The starting design was a 126-residue nanobody set against an acyl carrier protein from Rhabditomorpha, a small protein of the kind that ferries growing fatty acid chains. The reported effects on binding may be plausible, but they and the structures behind them were computed, never measured.

Target sequence: MVEDKLRRLTTFFTSKSFDEIDMGFSLENDINVDRGYFLEMMAGALTYHFGIETEASALEGFSTLQDIADYIASHQ

Starting nanobody: QVQLQESGGGLVQAGGSLRLSCAASGNTFSILSMGWYRQAPGKERELVASITRRGSANYADSVKGRFTISRDNAKNTVYLQMNSLKPEDTAVYYCAATTIYDDPDDPDYLYKIVYWGQGTQVTVSS

This is the structural model for those sequences.
Amino acid sequence: MVEDKLRRLTTFFTSKSFDEIDMGFSLENDINVDRGYFLEMMAGALTYHFGIETEASALEGFSTLQDIADYIASHQ
Amino acid sequence: QVQLQESGGGLVQAGGSLRLSCAASGNTFSILSMGWYRQAPGKERELVASITRRGSANYADSVKGRFTISRDNAKNTVYLQMNSLKPEDTAVYYCAATTIYDDPDDPDYLYKIVYWGQGTQVTVSS
């Protein structure tokens, strides 16, 4: 559920299809958008759609989509 | 509902500059990003630039270094400064606002909704 939400959000913010995105999806390489832009979009989604007040700076150390899922799990 | 009003298009000689504006109204708090797409005759609509609320921007490779997107949050307005224009920049330019909504019948399902302006013509002559 969280994983499918995150994969779907990633399709909204990048040109990647849902089937190209697993939880090992790199946030650092080959995402086809500016990393800072992506992290700000994701932080907004965590804030408004997961209810976790999140700044993009909190995500800057993350390497994969799984790291974001683990962050969500620790804050719910 | 989000409504977008574009302005600033026109005819310009190659090497010239134009500045596009797009003002958003309605439920603007739902907007995650705003940006510009363009469509030349016989081609698909393509991203030009987009910008988040905090000001992080994303640009198409073809416009990097020549175009700058910015926003004035107090006016809910984004701007596209287009410098060093080329004939291949000729297109209809559309303002876009990206919103994401939860499905009221399935809270685990998310929708992306993009609101579009009417389009403004930019023509670059040699």

Numbering runs sequentially along each chain, without an antibody scheme, and every mutation is in the nanobody. Its CDR1 and CDR2 loops gathered around the target's helical Tyr37, Glu40 and Met41. CDR3 covered a neighbouring patch, with Ile100 and Leu110 against target Leu9, Phe12 and His49. Each mutant was compared with the parent sequence, meaning the best design up to that point.

The first mutant was Ser56Glu/Asn58Thr/Lys112His. Ser56 had hydrogen-bonded to target Glu40, Asn58 to the backbone of target Asp34, and Lys112 had rested against target Phe12. The combination was predicted to impair binding severely. No reliable placement emerged, although a glutamate beside Glu40 would plausibly be repelled.

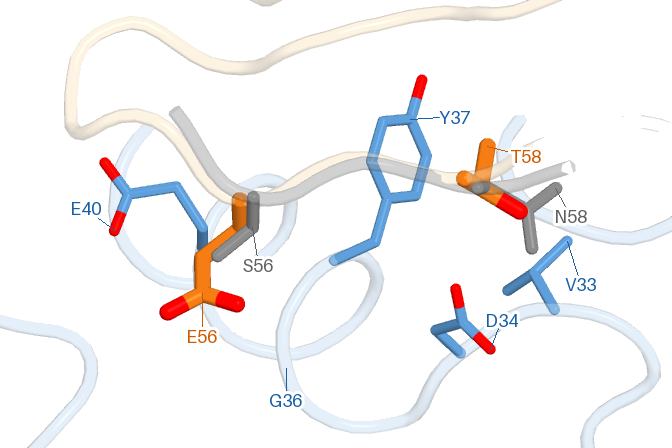
Ser56Glu and Asn58Thr near target Asp34, Tyr37 and Glu40, with old side chains gray, new ones orange and target residues blue. These views use one predicted model apiece and draw its polar contacts as dashes; the text goes by what most predictions agree on, which may be fewer bonds.

Arg54Ser/Tyr109Leu/Leu110Arg replaced a salt bridge to target Glu55, a contact with target Arg8, and a leucine lying against target Lys5, Leu9, Phe12 and His49. Binding was predicted to suffer greatly, and the complex could not be modelled with confidence. Arg110 may have brought an unwelcome charge into a partly greasy site flanked by basic residues.

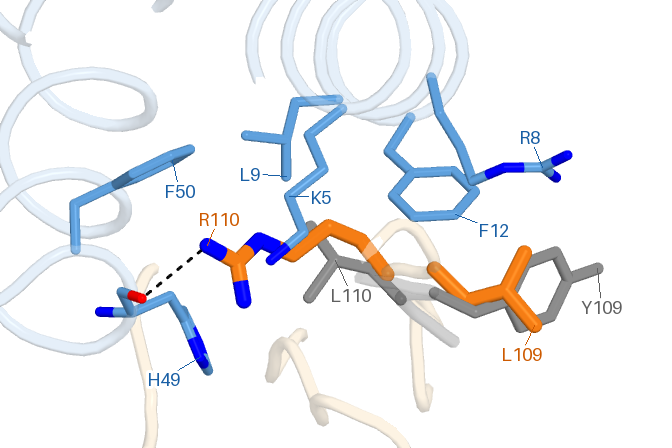
Leu110Arg and Tyr109Leu near target Lys5, Arg8, Leu9 and Phe12.

Asn58Ile stood alone, removing an amide that bonded to the target's Asp34 backbone and touched its Val33 and Tyr37. It was predicted to improve binding and entered the parent sequence. Ile58 retained only the Tyr37 contact. Nanobody Leu32 gained target Phe13 and Gly44, while Ser33 lost Tyr37 and Ile100 lost Phe13. A small shift toward better nonpolar packing may have outweighed the lost hydrogen bonds.

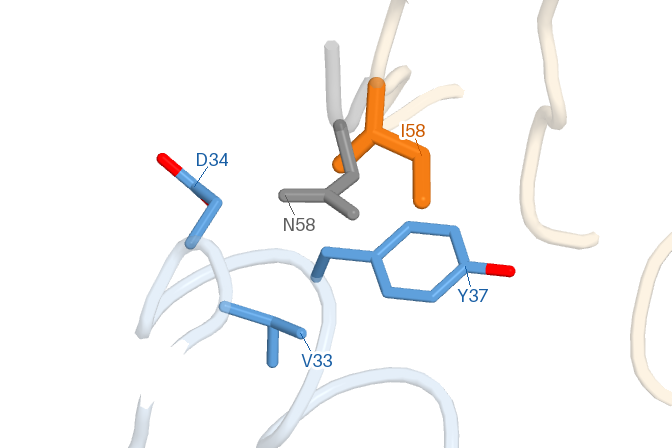
Asn58Ile near target Val33, Asp34 and Tyr37.

In Ser50Leu/Arg54Met/Ile100Leu, the old residues had supplied a hydrogen bond to target Tyr37, the bridge to target Glu55, and contact with target Leu9, Phe12 and His49. Predicted binding was essentially unchanged, so the parent sequence stayed. Leu50 still met Tyr37, Met54 lay against target Glu40, and Leu100 exchanged His49 for target Ala45. Both polar links seemed dispensable, unless the new packing compensated.

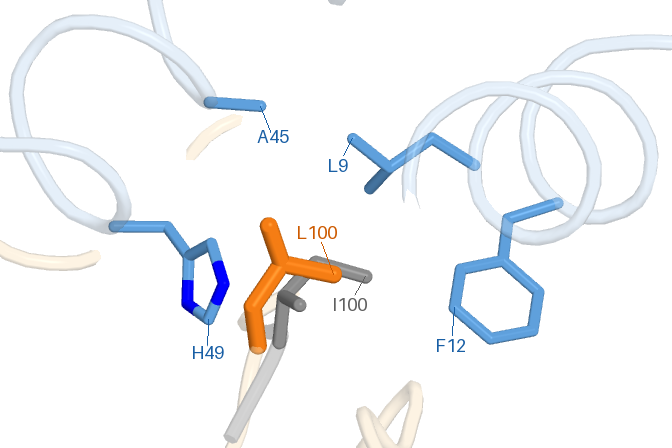
Ile100Leu near target Leu9, Phe12, Ala45 and His49.

Ile51Leu/Ile58Tyr/Ile100Trp altered a residue that grazed target Tyr37, another that leaned on it, and the isoleucine beside target Leu9 and Phe12. This was predicted to impair binding heavily. With no trustworthy arrangement to inspect, crowding by the new aromatic rings was only a guess.

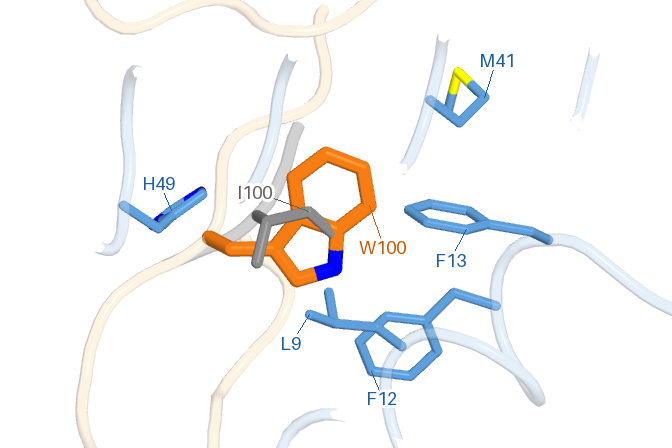
Ile100Trp near target Leu9, Phe12, Phe13 and His49.

Next came Leu32Met/Ala57Thr/Ile58Asn. Leu32 had touched target Phe13, Met41 and Gly44, Ala57 had brushed target Tyr37, and Ile58 had rested on that ring. The set was predicted to improve binding and became the parent sequence. Met32 lay across target Met41, Gly44 and Ala45, while Thr57 stayed peripheral. The restored Asn58 recovered its bond to Asp34, and Ser33 its bond to Tyr37. Flexible methionine may suit the shallow surface left by glycine and alanine, though its share was not isolated.

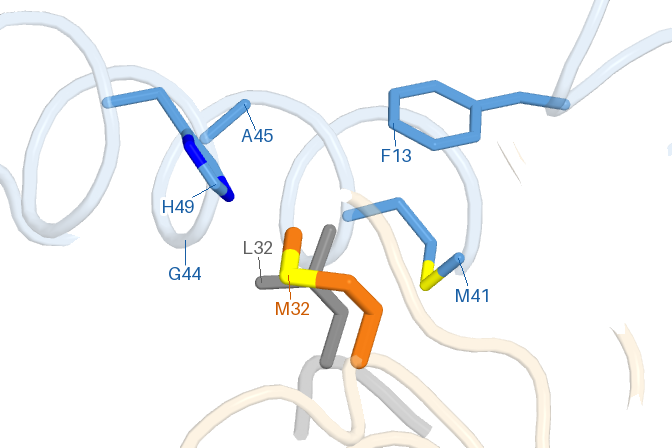
Leu32Met near target Phe13, Met41, Gly44 and Ala45.

Ser30Arg/Asp102Ser/Ile113Tyr changed an aspartate hydrogen-bonded to target His49 and two residues without lasting target contact. It was predicted to impair binding. Ser102 scarcely reached His49, and nanobody Pro107 lost its backbone bond to target Lys5, which formed a salt bridge with Asp108 instead. Arg30 and Tyr113 stayed clear of the target, so the cause was ambiguous.

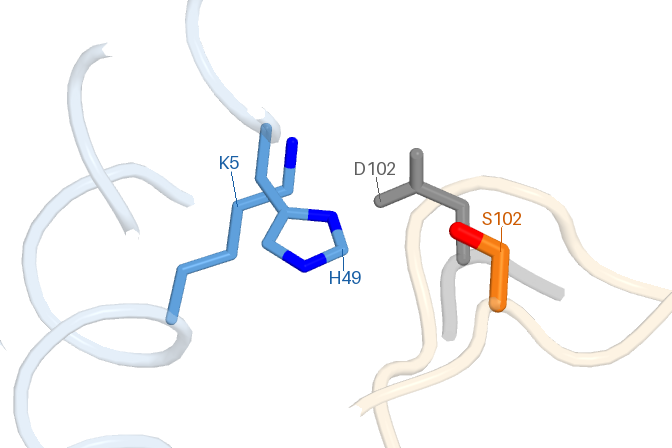
Asp102Ser near target Lys5 and His49.

Ser30Arg/Thr98Ile/Asp102Ser repeated two of those mutations and added one at Thr98, which had no steady partner on the target. This time the prediction was for little change. Ser102 kept the hydrogen bond to target His49, Ile98 skimmed target Tyr37 and Met41, and Lys5 switched partners as before. Position 102 apparently did not need a charge, which cast suspicion on Tyr113.

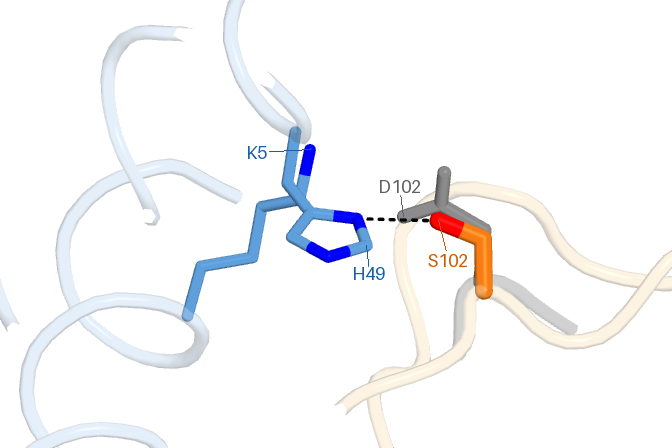
Asp102Ser beside target His49 and Lys5.

Ile113Tyr was then made alone, at a position with no persistent target contact. It was predicted to impair binding sharply. The tyrosine made no steady contact either, so the interface offered no explanation. Ile113 might help support the shape of CDR3.

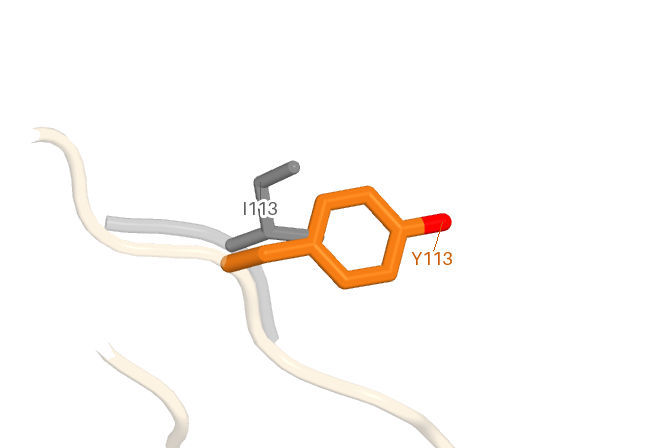
Ile113Tyr, with no target residue close enough to be drawn.

Ser30Arg by itself likewise replaced a residue that stood off the target. Predicted binding hardly moved. Nanobody Asp108 picked up target Met1 and Leu110 picked up target Phe12, but the arginine found no partner, as would fit a tolerant, exposed position.

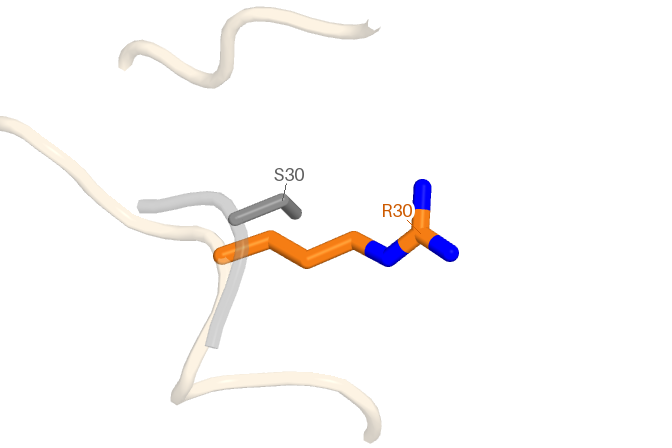
Ser30Arg, with no target residue within drawing range.

Thr52Tyr/Asp108Val/Leu110Trp involved both patches. Thr52 had sat among target Tyr37, Glu40 and Met41, hydrogen-bonding to Glu40. Asp108 had bonded to the backbone of target Met1, and Leu110 had touched target Lys5, Leu9 and His49. A large loss of binding was predicted, with no dependable model of the complex. Positions 52 and 110 may have lacked room for such bulky rings.

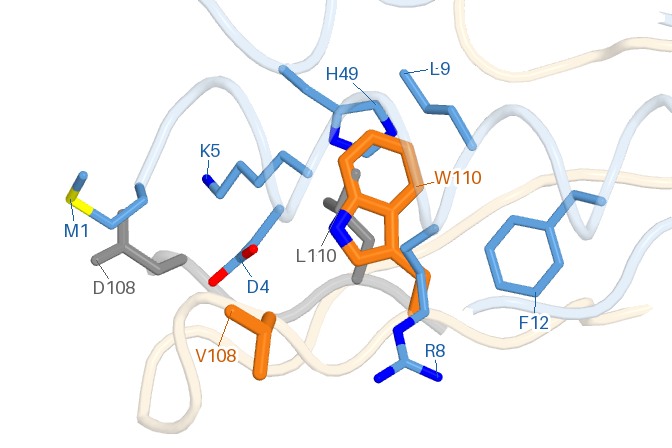
Leu110Trp and Asp108Val near target Met1, Lys5, Leu9 and His49.

In Phe29Ser/Asp102Ser/Tyr109Ile, Phe29 had been away from the target, Asp102 bonded to its His49, and Tyr109 against its Arg8. The mutant was predicted to bind about as well as the parent sequence, which was retained. Ser102 again held His49, while Ile109 let go of Arg8, suggesting that this contact contributed little.

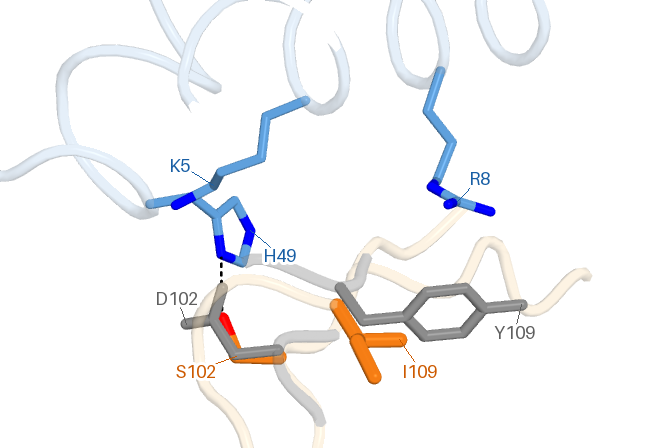
Asp102Ser and Tyr109Ile near target Lys5, Arg8 and His49.

Ser33Tyr/Ile51Val/Leu110Ile changed the serine bonded to target Tyr37, an isoleucine at that ring's fringe, and the leucine touching target Lys5, Leu9 and His49. Together they were predicted to impair binding. Tyr33 bonded to the backbone of target Phe12 instead of Tyr37, Val51 remained marginal, and Ile110 traded His49 for Phe12. Nanobody Thr52 and Asn58 also lost packing against target Glu40 and Asp34, so the larger residue at 33 may have displaced CDR2.

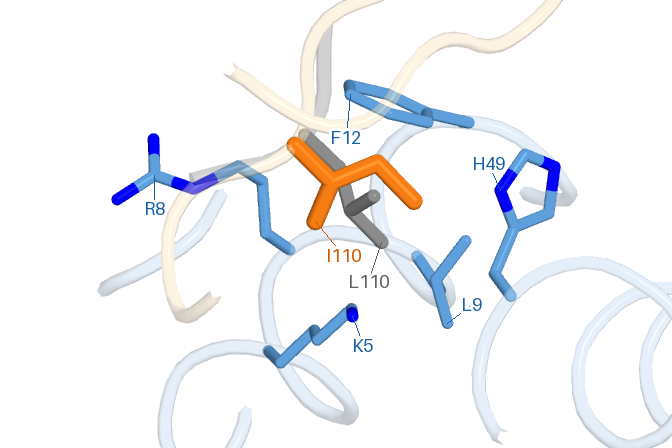
Leu110Ile near target Lys5, Leu9, Phe12 and His49.

Ser30Arg/Ser50Phe/Thr98Ile combined mutations at two non-contacting positions with one at Ser50, whose hydroxyl had bonded to target Tyr37. These were predicted to improve binding, and all passed into the parent sequence. Phe50 lay against Tyr37, Ile98 lightly touched that ring and target Met41, and Arg30 stayed free. Since the other two had appeared in a neutral mutant, Phe50 was the likeliest contributor. Its ring may cover tyrosine better than serine or leucine, though it was never tested alone.

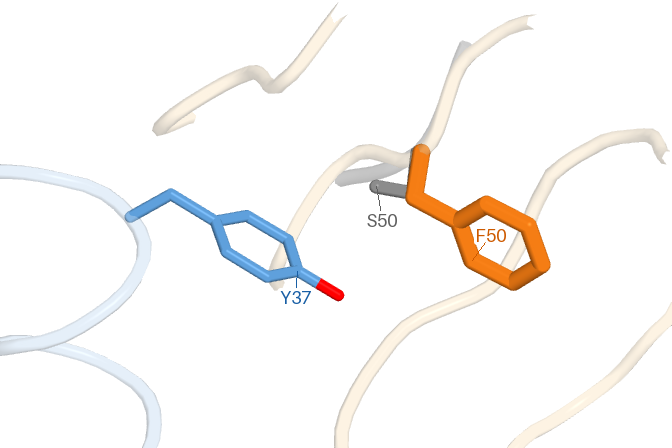
Ser50Phe beside target Tyr37.

Ser33Arg/Thr52Pro/Asp108Gln removed the hydroxyls bonded to target Tyr37 and Glu40, along with an aspartate only loosely near target Met1 and Lys5. The predicted damage to binding was severe, and no convincing fit was found. Arginine may have been too long for position 33, while proline cannot donate a hydrogen bond and could have distorted CDR2.

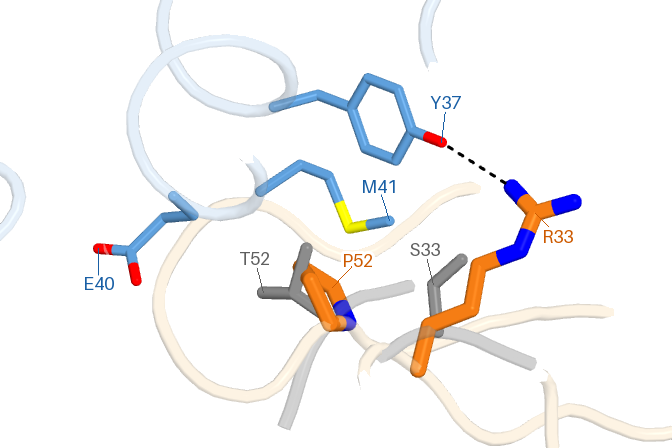
Thr52Pro and Ser33Arg near target Tyr37, Glu40 and Met41.

Phe50Ser/Thr57Ala/Lys112Ala shortened the residue against target Tyr37, one at the edge of target Asp34 and Tyr37, and the lysine on target Phe12. It was predicted to impair binding. Ser50 regained its hydrogen bond, Ala57 remained peripheral, and Ala112 still touched Phe12. This fitted the idea that aromatic packing at 50 outweighed a hydrogen bond, though the shorter residue at 112 could also have mattered.

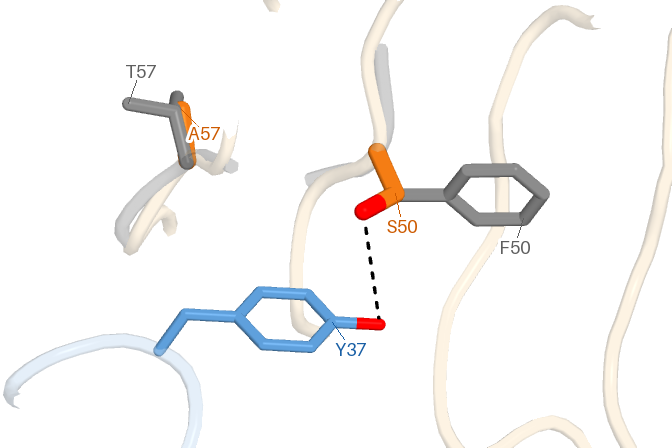
Phe50Ser and Thr57Ala near target Tyr37.

In Arg30Ser/Ser56Ala/Thr57Ala, only Ser56 had been closely engaged, touching target Tyr37 and bonding to target Glu40 through both side chain and backbone. No appreciable change in binding was predicted, and the parent sequence stood. Ala56 kept the packing and the backbone bond. Small size therefore seemed more important here than the hydroxyl, and Thr57 looked expendable.

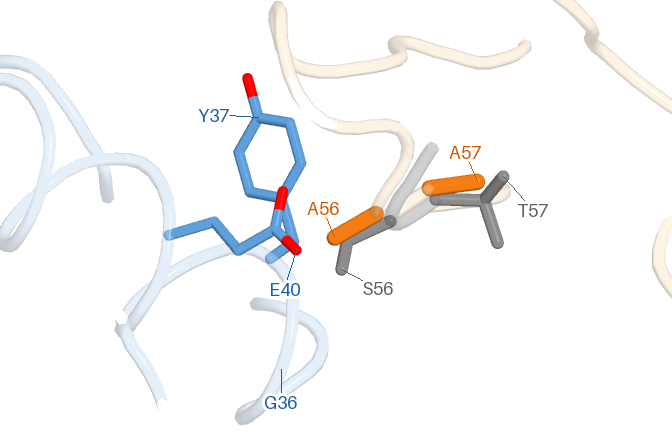
Ser56Ala and Thr57Ala near target Gly36, Tyr37 and Glu40.

Arg30Leu/Ile100Tyr/Asp102Glu replaced the free arginine, the aspartate bonded to target His49, and an isoleucine that nestled among target Leu9, Phe12 and Phe13 with its backbone bonded to His49. This was predicted to impair binding greatly. Leu30 found no partner and Glu102 still bonded to His49, but Tyr100 kept only its packing with Phe12 and His49, and nanobody Met32 lost target Ala45. As with tryptophan, the ring probably did not fit where isoleucine and leucine had.

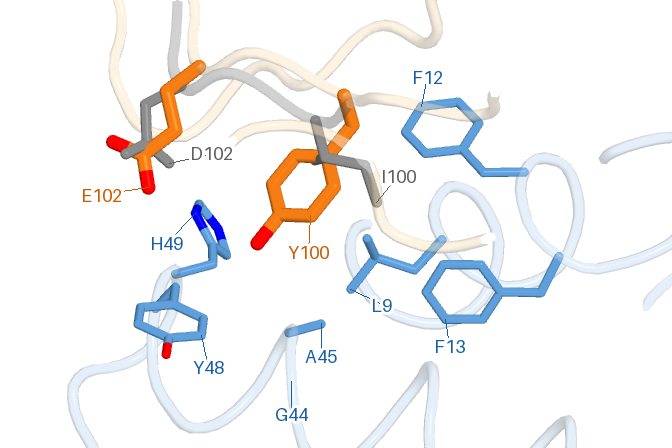
Ile100Tyr and Asp102Glu near target Leu9, Phe12, Phe13 and His49.

The best design overall carried Ser30Arg/Leu32Met/Ser50Phe/Ala57Thr/Thr98Ile. It was predicted to bind far better than the starting nanobody, with moderate confidence in the modelled interface.

Final nanobody: QVQLQESGGGLVQAGGSLRLSCAASGNTFRIMSMGWYRQAPGKERELVAFITRRGSTNYADSVKGRFTISRDNAKNTVYLQMNSLKPEDTAVYYCAAITIYDDPDDPDYLYKIVYWGQGTQVTVSS

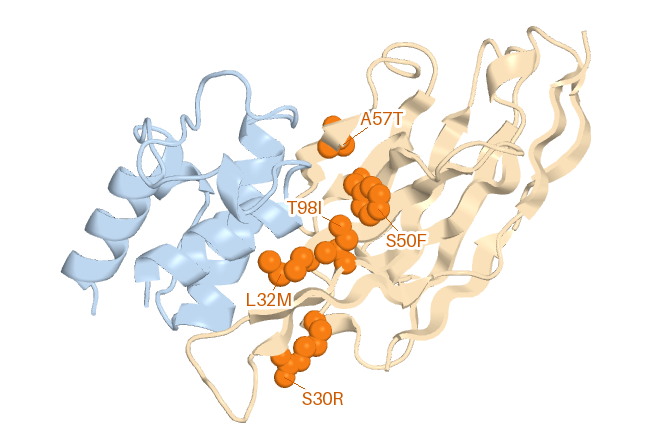
The whole final complex, with the target pale blue, the nanobody pale orange and side chains that differ from the start as orange spheres.

The predictions favored a binder that covered two patches, although most preferences were inferred from grouped mutations. Around target Tyr37, Glu40 and Met41, they favored an aromatic ring at nanobody position 50, small hydrogen-bonding residues at 33 and 52, and serine or alanine at 56. Methionine at 32 suited the surface by target Gly44 and Ala45, while position 58 accepted asparagine or isoleucine. Around target Leu9, Phe12, Phe13 and His49, they favored a medium aliphatic side chain at 100, leucine at 110, and aspartate or serine at 102 to hydrogen-bond with His49.

Positions 30, 54, 57 and 109 appeared more forgiving. The changes to avoid were bulky residues at 33, 52, 100 and 110, proline at 52, an acid at 56 facing target Glu40, and a positive charge at 110. Isoleucine was also best kept at 113, where tyrosine alone was predicted to be very costly without any steady contact with the target.